Q: A tryptophan in one of the target's loops stands out at this site. What protein does it belong to, and how does the binder meet it?

The target sequence is: MTPSEQIDDYIAALTDWRGPILAKVRKAFLAADPAMVEQWKYMGSPVWERSGVIAVGNAHKDKVKLTFSHGAALDDPDKLFNNCNGKVWKAIDIHEGDDVDAAALQALIGRAIAFNLTKVKAKK

The starting minibinder, 82 residues long, is: QKPYEIRKYQGKNGPVYVIIAENLKEAEETLKNHKPPITIFYDEDTERYLVNYYYNGGWDLRDFETLEEALKFVEEFIKKYL

The predicted pose of the binder on its target:
Amino acid sequence: MTPSEQIDDYIAALTDWRGPILAKVRKAFLAADPAMVEQWKYMGSPVWERSGVIAVGNAHKDKVKLTFSHGAALDDPDKLFNNCNGKVWKAIDIHEGDDVDAAALQALIGRAIAFNLTKVKAKK
Amino acid sequence: QKPYEIRKYQGKNGPVYVIIAENLKEAEETLKNHKPPITIFYDEDTERYLVNYYYNGGWDLRDFETLEEALKFVEEFIKKYL
């Protein structure tokens, strides 16, 4: 089973509000870059990668959580990050009824991609 | 030193096994003797120790500067929830 098929199944199993929200989030990740790669990592989590991990998506009982691996390094003018339990990995907690601003999310994803691309070039 | 380690902690409902691995690939390849597993591994990209654990109906990740800090979180998590 490919990672994308595993993410298909993961979203399909979410028969409440979390399913459509995670599907909308997934669309934003894929729209941000045609070279975006879907993965299945961390024992059973959707992952979006572009020259490294961009973010991890998880459904919890009361939220959908997007965890950006380099979140602390990203400008966040739209104040999307609302879960700073980690010092480097920052998260967006989406609760039932929250409005997901797809354009703002895609812009943040773009900044995460730019960070990864710059970091890979610097390692050369 | 070893590419991974398995530590045994006492939880409320019996032993809890924690996998400490060199990286995510080694953590995922390690024999799983417990459910749900807790893993600690070093993430080279972010230069952080990650704890991967099951909480609130799903998998979760949290990063730490040192292995000692990650282990302290795991010990507190086991005491409180497991």

A: The target is a bacterial YdhG-like domain-containing protein. Every structure and binding outcome here is a computational prediction, and none comes from an assay. The tryptophan is target W89, touched by binder T46, L50, L61 and D63. Elsewhere, the binder's first helix and several strands meet target Y42 and M43, while a binder loop reaches target H60 through D62.

Q: How does mutating the binder with D60F+L61K affect its recognition of the target?

A: Predicted recognition suffers badly, so the starting design remains the baseline, the best so far. F60 loses the aspartate's salt bridge to target K65, though it touches target H60 and K63. K61 inherits the leucine's place against target Y42, V56 and W89. A charge among those largely nonpolar groups may be costly, but this round does not separate the mutations.

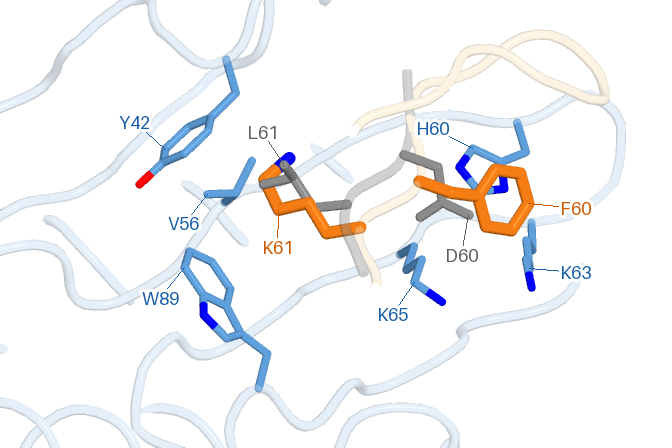
Binder L61K+D60F near target Y42, V56, H60, K65 and W89, with old side chains gray, new ones orange and target residues blue. Here and below, any dashes link polar atoms that lie close in one sampled model; the text counts only contacts that most of the models share.

Q: Is T46G+R62L expected to enhance or reduce affinity?

A: It is expected to do neither, and the baseline stays. Binder loop residue T46 lies against target S69, H70, V88 and W89 and hydrogen-bonds to W89, whereas glycine only grazes H70. L62 meets target N85 as the arginine does. The threonine's contacts appear dispensable.

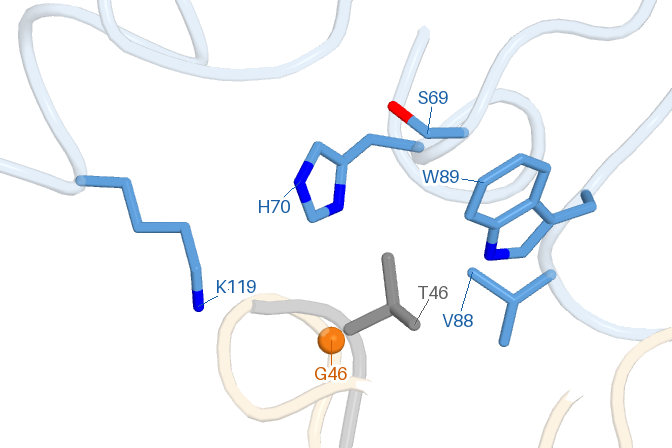
Binder T46G with target S69, H70, V88 and W89.

Q: What happens to binding in the D45L+D63R variant?

A: It is predicted to fall sharply, and both mutations are dropped. On the binder's fifth strand, D63 hydrogen-bonds to the backbone of target K87, V88 and W89; arginine instead rests against target S69. L45 gives up bonds to target H70 and K119. A carboxylate suits backbone NH groups as arginine cannot, which may explain part of the loss.

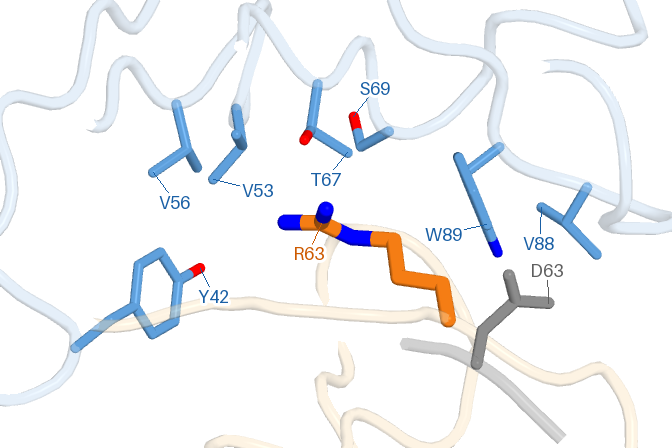
Binder D63R with target S69, V88 and W89.

Q: Which direction does affinity move with K35R+R48M?

A: Nowhere, by prediction, so the baseline holds. Binder loop position 35 has no lasting target contact with either side chain. On the fourth strand, M48 keeps the arginine's contact with target V88 and adds target K87, suggesting that a positive charge is unnecessary here.

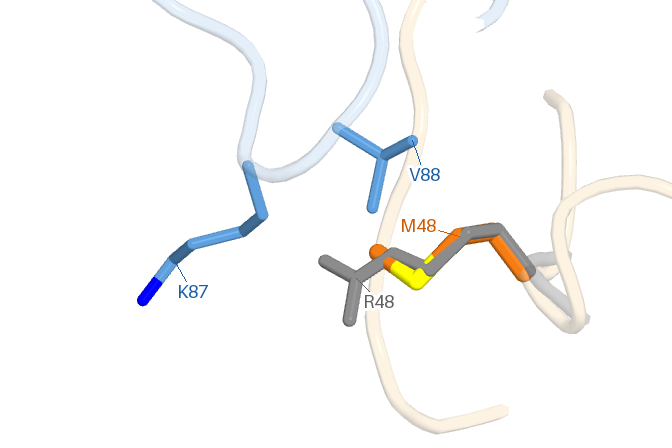
Binder R48M beside target K87 and V88.

Q: Is the N52F+D63W variant likely to gain or lose affinity?

A: It is predicted to lose affinity and is set aside. Binder position 52, on the fourth strand, shifts from target Y42 to M43. W63 spreads over target V56, T67, S69 and W89 but lacks the aspartate's hydrogen bonds, and binder D45 loses its bond to target H70. The new aromatic contacts apparently fail to compensate.

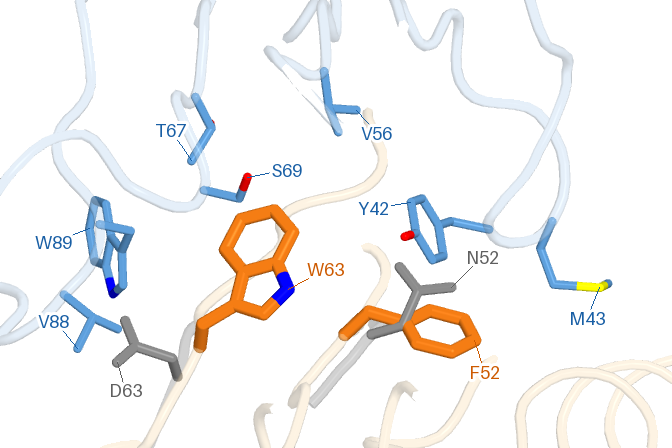
Binder D63W+N52F among target Y42, M43, V56, T67, S69 and W89.

Q: Relative to the baseline, would N56Y+D63V raise or lower binding?

A: It is expected to lower it greatly, so neither mutation is kept. In its binder loop, Y56 retains the backbone bond to target K61 but loses the hydrogen bond to target D62. V63 touches target S69, V88 and W89, yet its side chain cannot hydrogen-bond to that loop. Losing the aspartate is again a plausible cause.

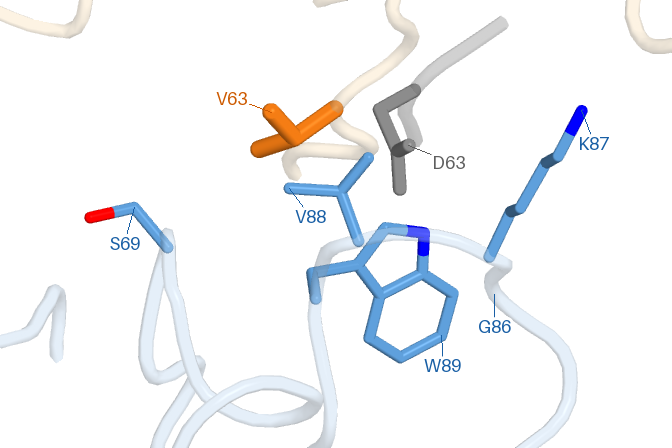
Binder D63V with target S69 and G86 through W89.

Q: Could you help me understand the effect of L24I+R48Y on recognition?

A: Modelled recognition looks essentially the same, and the baseline stands. In the binder's first helix, I24 keeps target Y42 but lets go of target K41. Y48 reaches target K87 as well as V88, so this position seems to have room for a ring.

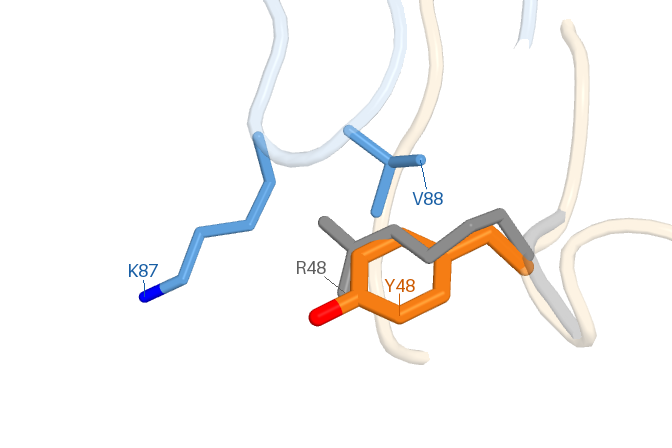
Binder R48Y beside target K87 and V88.

Q: Should T46M+W59F be affinity-enhancing or affinity-reducing?

A: It is expected to be neither and is not carried forward. M46 keeps the threonine's neighbours without the hydrogen bond to target W89. On the fifth strand, F59 still covers target M43 and G44 but, lacking an indole NH, loses the bond to the M43 backbone. New backbone bonds from binder L61 and D63 to target N85 may offset this.

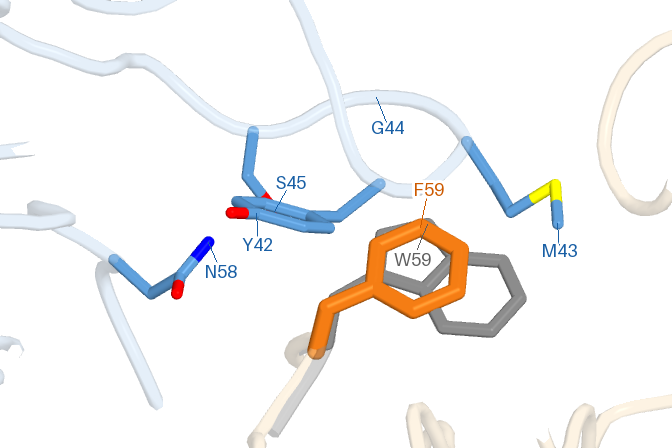
Binder W59F with target Y42, M43, G44 and N58.

Q: What becomes of binding with Y55E+N56D?

A: Predicted binding stays put, as does the baseline. Binder position 55 only brushes target H60 either way. D56 loses the asparagine's contacts with target H60 and D62 but keeps the backbone bond to target K61, so those side-chain contacts seem to matter little.

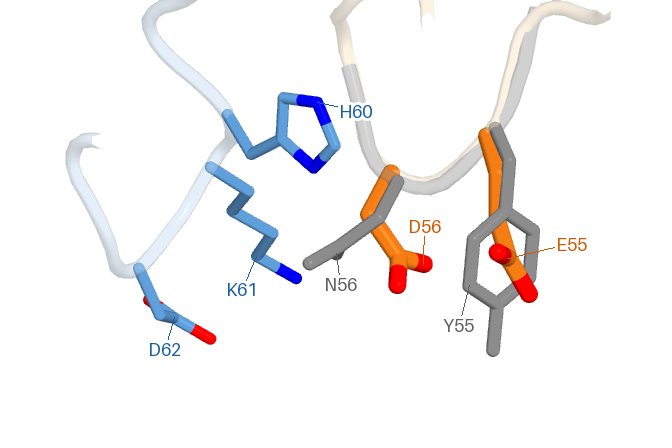
Binder N56D+Y55E near target H60, K61 and D62.

Q: Which way does affinity go with R48M+R62T?

A: Computed affinity stays level, and the pair is not adopted. M48 again meets target K87 and V88, while the shorter T62 only skims target N85 and G86. Binder E65 gains a salt bridge to target K87, without evident net benefit.

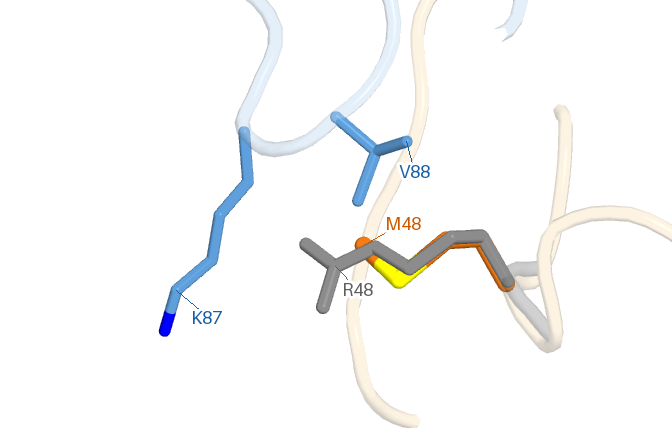
Binder R48M with target K87 and V88.

Q: Would you expect L24F+T46A to gain or lose affinity?

A: Neither; predicted affinity holds and the baseline is unchanged. F24 keeps target Y42 and loses target K41, as isoleucine does. A46 makes only faint contact with target H70, V88 and W89, reinforcing the impression that a small residue is tolerated there.

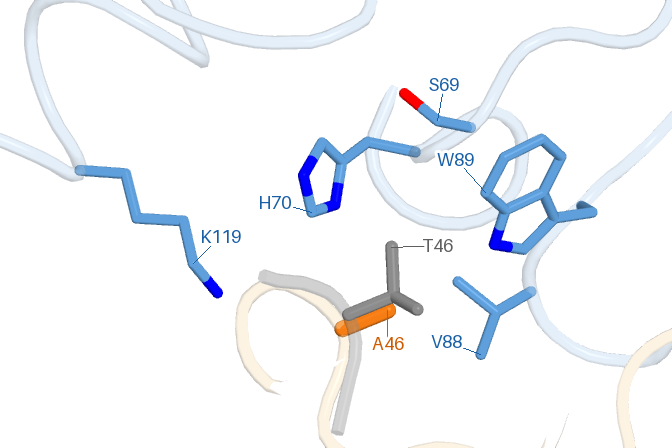
Binder T46A with target S69, H70, V88 and W89.

Q: Against the baseline, would W59M+L61Q raise or lower binding?

A: Binding is expected to stay about the same, so the baseline remains. M59 keeps target M43 and the backbone bonds to target N58 and H60. Q61 leaves target V56 and W89 but stays against Y42 and hydrogen-bonds to N58. A neutral polar residue seems acceptable at 61, perhaps because it finds a partner.

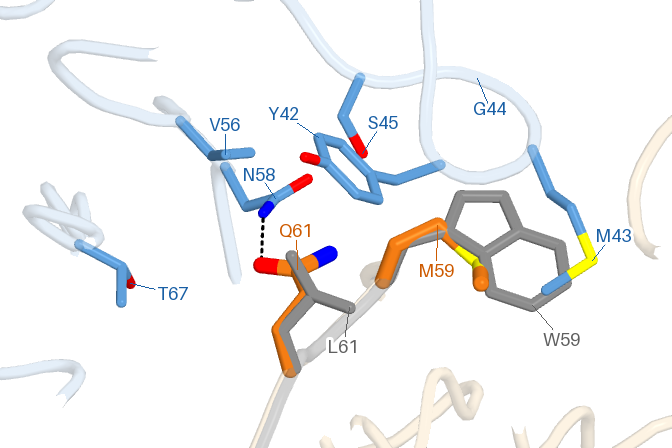
Binder W59M+L61Q among target Y42, M43, V56 and N58.

Q: I wonder what N56E+D60T does to recognition.

A: It looks essentially unchanged in the prediction, and neither mutation is retained. E56 keeps only the backbone bond to target K61. T60 trades the salt bridge with target K65 for a hydrogen bond to target H60. Losing that bridge is therefore unlikely to explain the first round by itself.

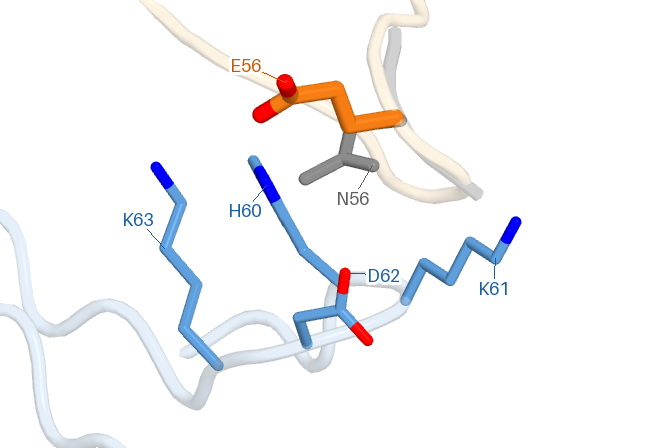
Binder N56E near target H60 through K63.

Q: Is D43W+L61M expected to enhance affinity or reduce it?

A: It is expected to reduce it severely and is discarded. On the third strand, binder D43 hardly reaches target W89, whereas tryptophan presses against target Y42 and S69 and hydrogen-bonds to Y42. M61 loses target W89, and binder T46 loses its hydrogen bond to that ring. The added bulk may unsettle this region, though neither mutation is tested alone.

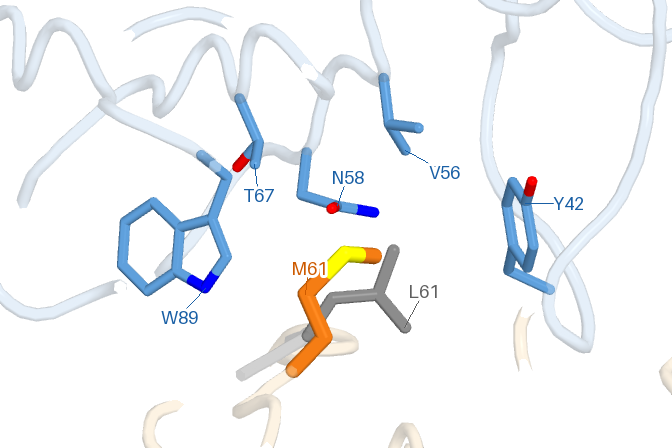
Binder L61M with target Y42, V56 and W89.

Q: What happens to binding with L24A+T39V?

A: It is predicted to hold steady, leaving the baseline in place. A24 no longer reaches target K41 or Y42, while V39, on the third strand, touches target M43 as the threonine does. A large side chain at binder position 24 appears optional.

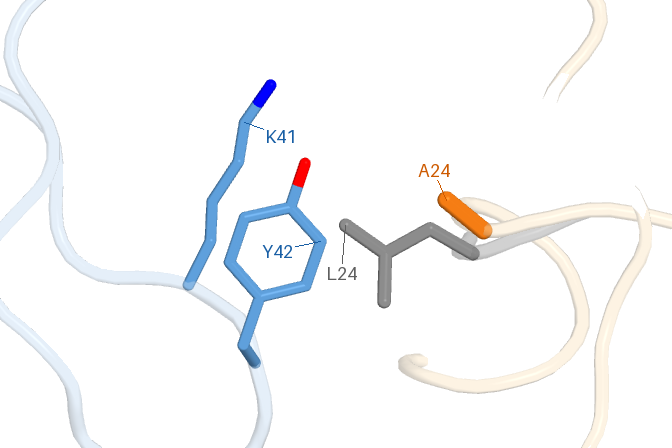
Binder L24A beside target K41 and Y42.

Q: In which direction does K35P+Y55D move affinity?

A: In neither, as modelled, so the baseline carries on. Binder position 35 still has no stable target partner, and D55, like the tyrosine, merely grazes target H60. Both seem peripheral.

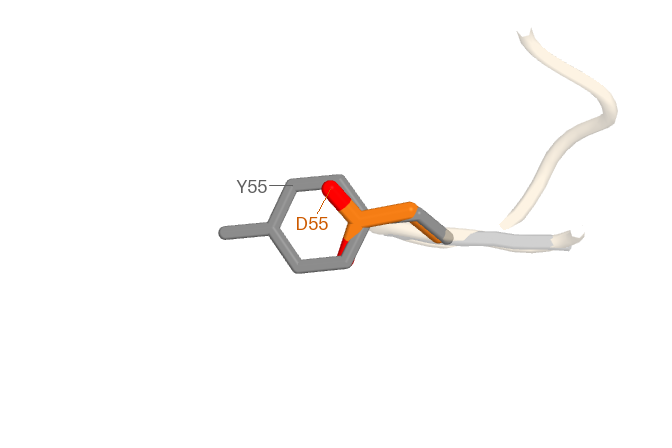
Binder Y55D, with no target residue close enough to be drawn.

Q: Is T39S+T46K likely to gain or lose affinity?

A: It is predicted to gain affinity and becomes the new baseline. S39 lets go of target M43. K46 still lies along target S69, H70, V88 and W89 but loses the hydrogen bond to W89, which now bonds to binder D43. Binder E28 also loses its bonds to the backbone of target Y42 and M43. These contacts do not readily explain the gain, and neither mutation can take sole credit.

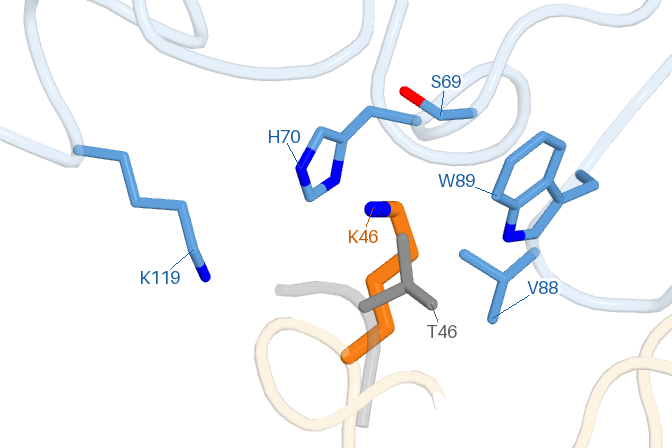
Binder T46K with target S69, H70, V88 and W89.

Q: Relative to this baseline, would L31Y+R48M raise or lower binding?

A: It is expected to raise it, and both mutations join the baseline. In the first helix, Y31 takes over the leucine's contact with target M43. M48 touches target V88, losing the contact that arginine has with target K87 in this background, while binder E65 forms a salt bridge to K87. Aromatic rings pair well with methionine, and R48M brings no gain in earlier pairings, so Y31 may contribute, but the changed background leaves that uncertain.

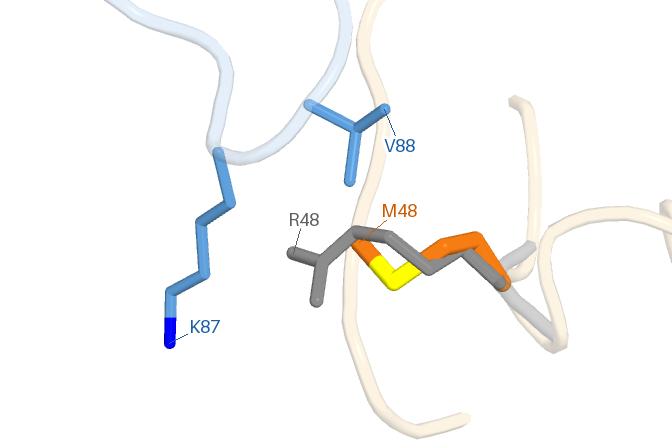
Binder R48M next to target K87 and V88.

Q: How does L50E+D63L affect recognition?

A: Predicted recognition suffers greatly, and the baseline is kept. On the fourth strand, E50 loses the leucine's contact with target W89 and scarcely reaches target Y42. L63 touches target W89 but forfeits the hydrogen bonds to that loop's backbone. Swapping nonpolar and acidic side chains this way plausibly mismatches both sites.

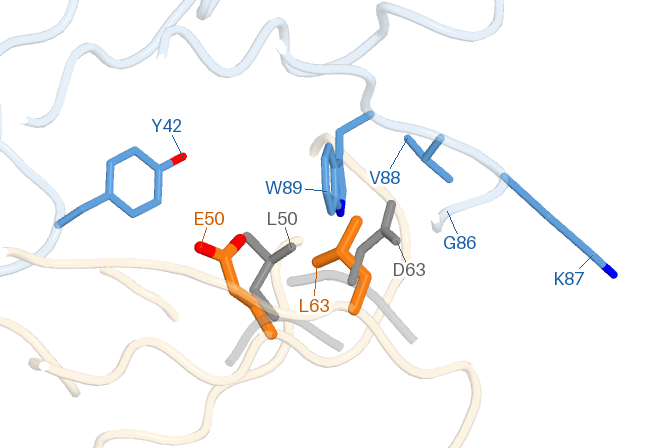
Binder D63L+L50E with target Y42 and G86 through W89.

Q: Which design comes out best overall?

A: The one carrying L31Y+T39S+T46K+R48M. It is predicted to bind far better than the start, with a confidently modelled interface.

Its sequence is: QKPYEIRKYQGKNGPVYVIIAENLKEAEETYKNHKPPISIFYDEDKEMYLVNYYYNGGWDLRDFETLEEALKFVEEFIKKYL

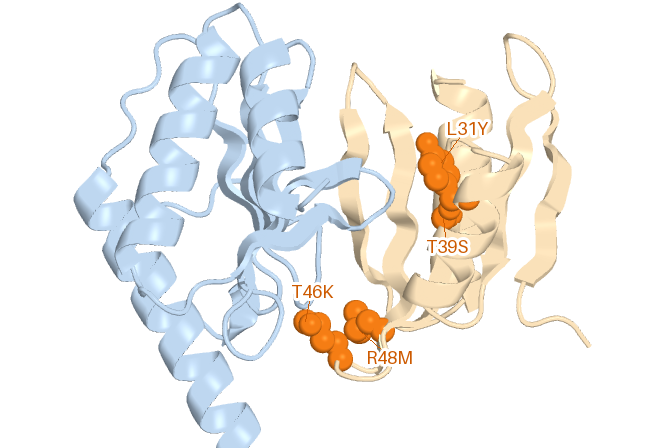
The whole final complex, with the target pale blue, the binder pale orange and side chains that differ from the start as orange spheres.

Q: What does this target want from a binder?

A: The predictions most consistently favor aspartate at binder position 63, hydrogen-bonded to the backbone of target K87 through W89. Every variant replacing it fares worse, although each carries a second mutation. Around it, the favored design sets binder L50 against target W89, L61 against target Y42, V56 and W89, and backbone bonds from positions 56 and 59 to target K61 and H60. Binder D45, D60 and E65 pair with target lysines.

The predicted gains come as pairs: lysine at 46 beside the target's tryptophan loop with a small serine at 39, then tyrosine at 31 against target M43 with methionine at 48 against target V88. Binder positions 24, 35, 55 and 62 tolerate the substitutions tried. Beyond replacing D63, the predictions argue against charge at 50 or 61, bulky aromatics at 43, 52 or 60, and leucine at 45, though each of these warnings rests on a single paired round.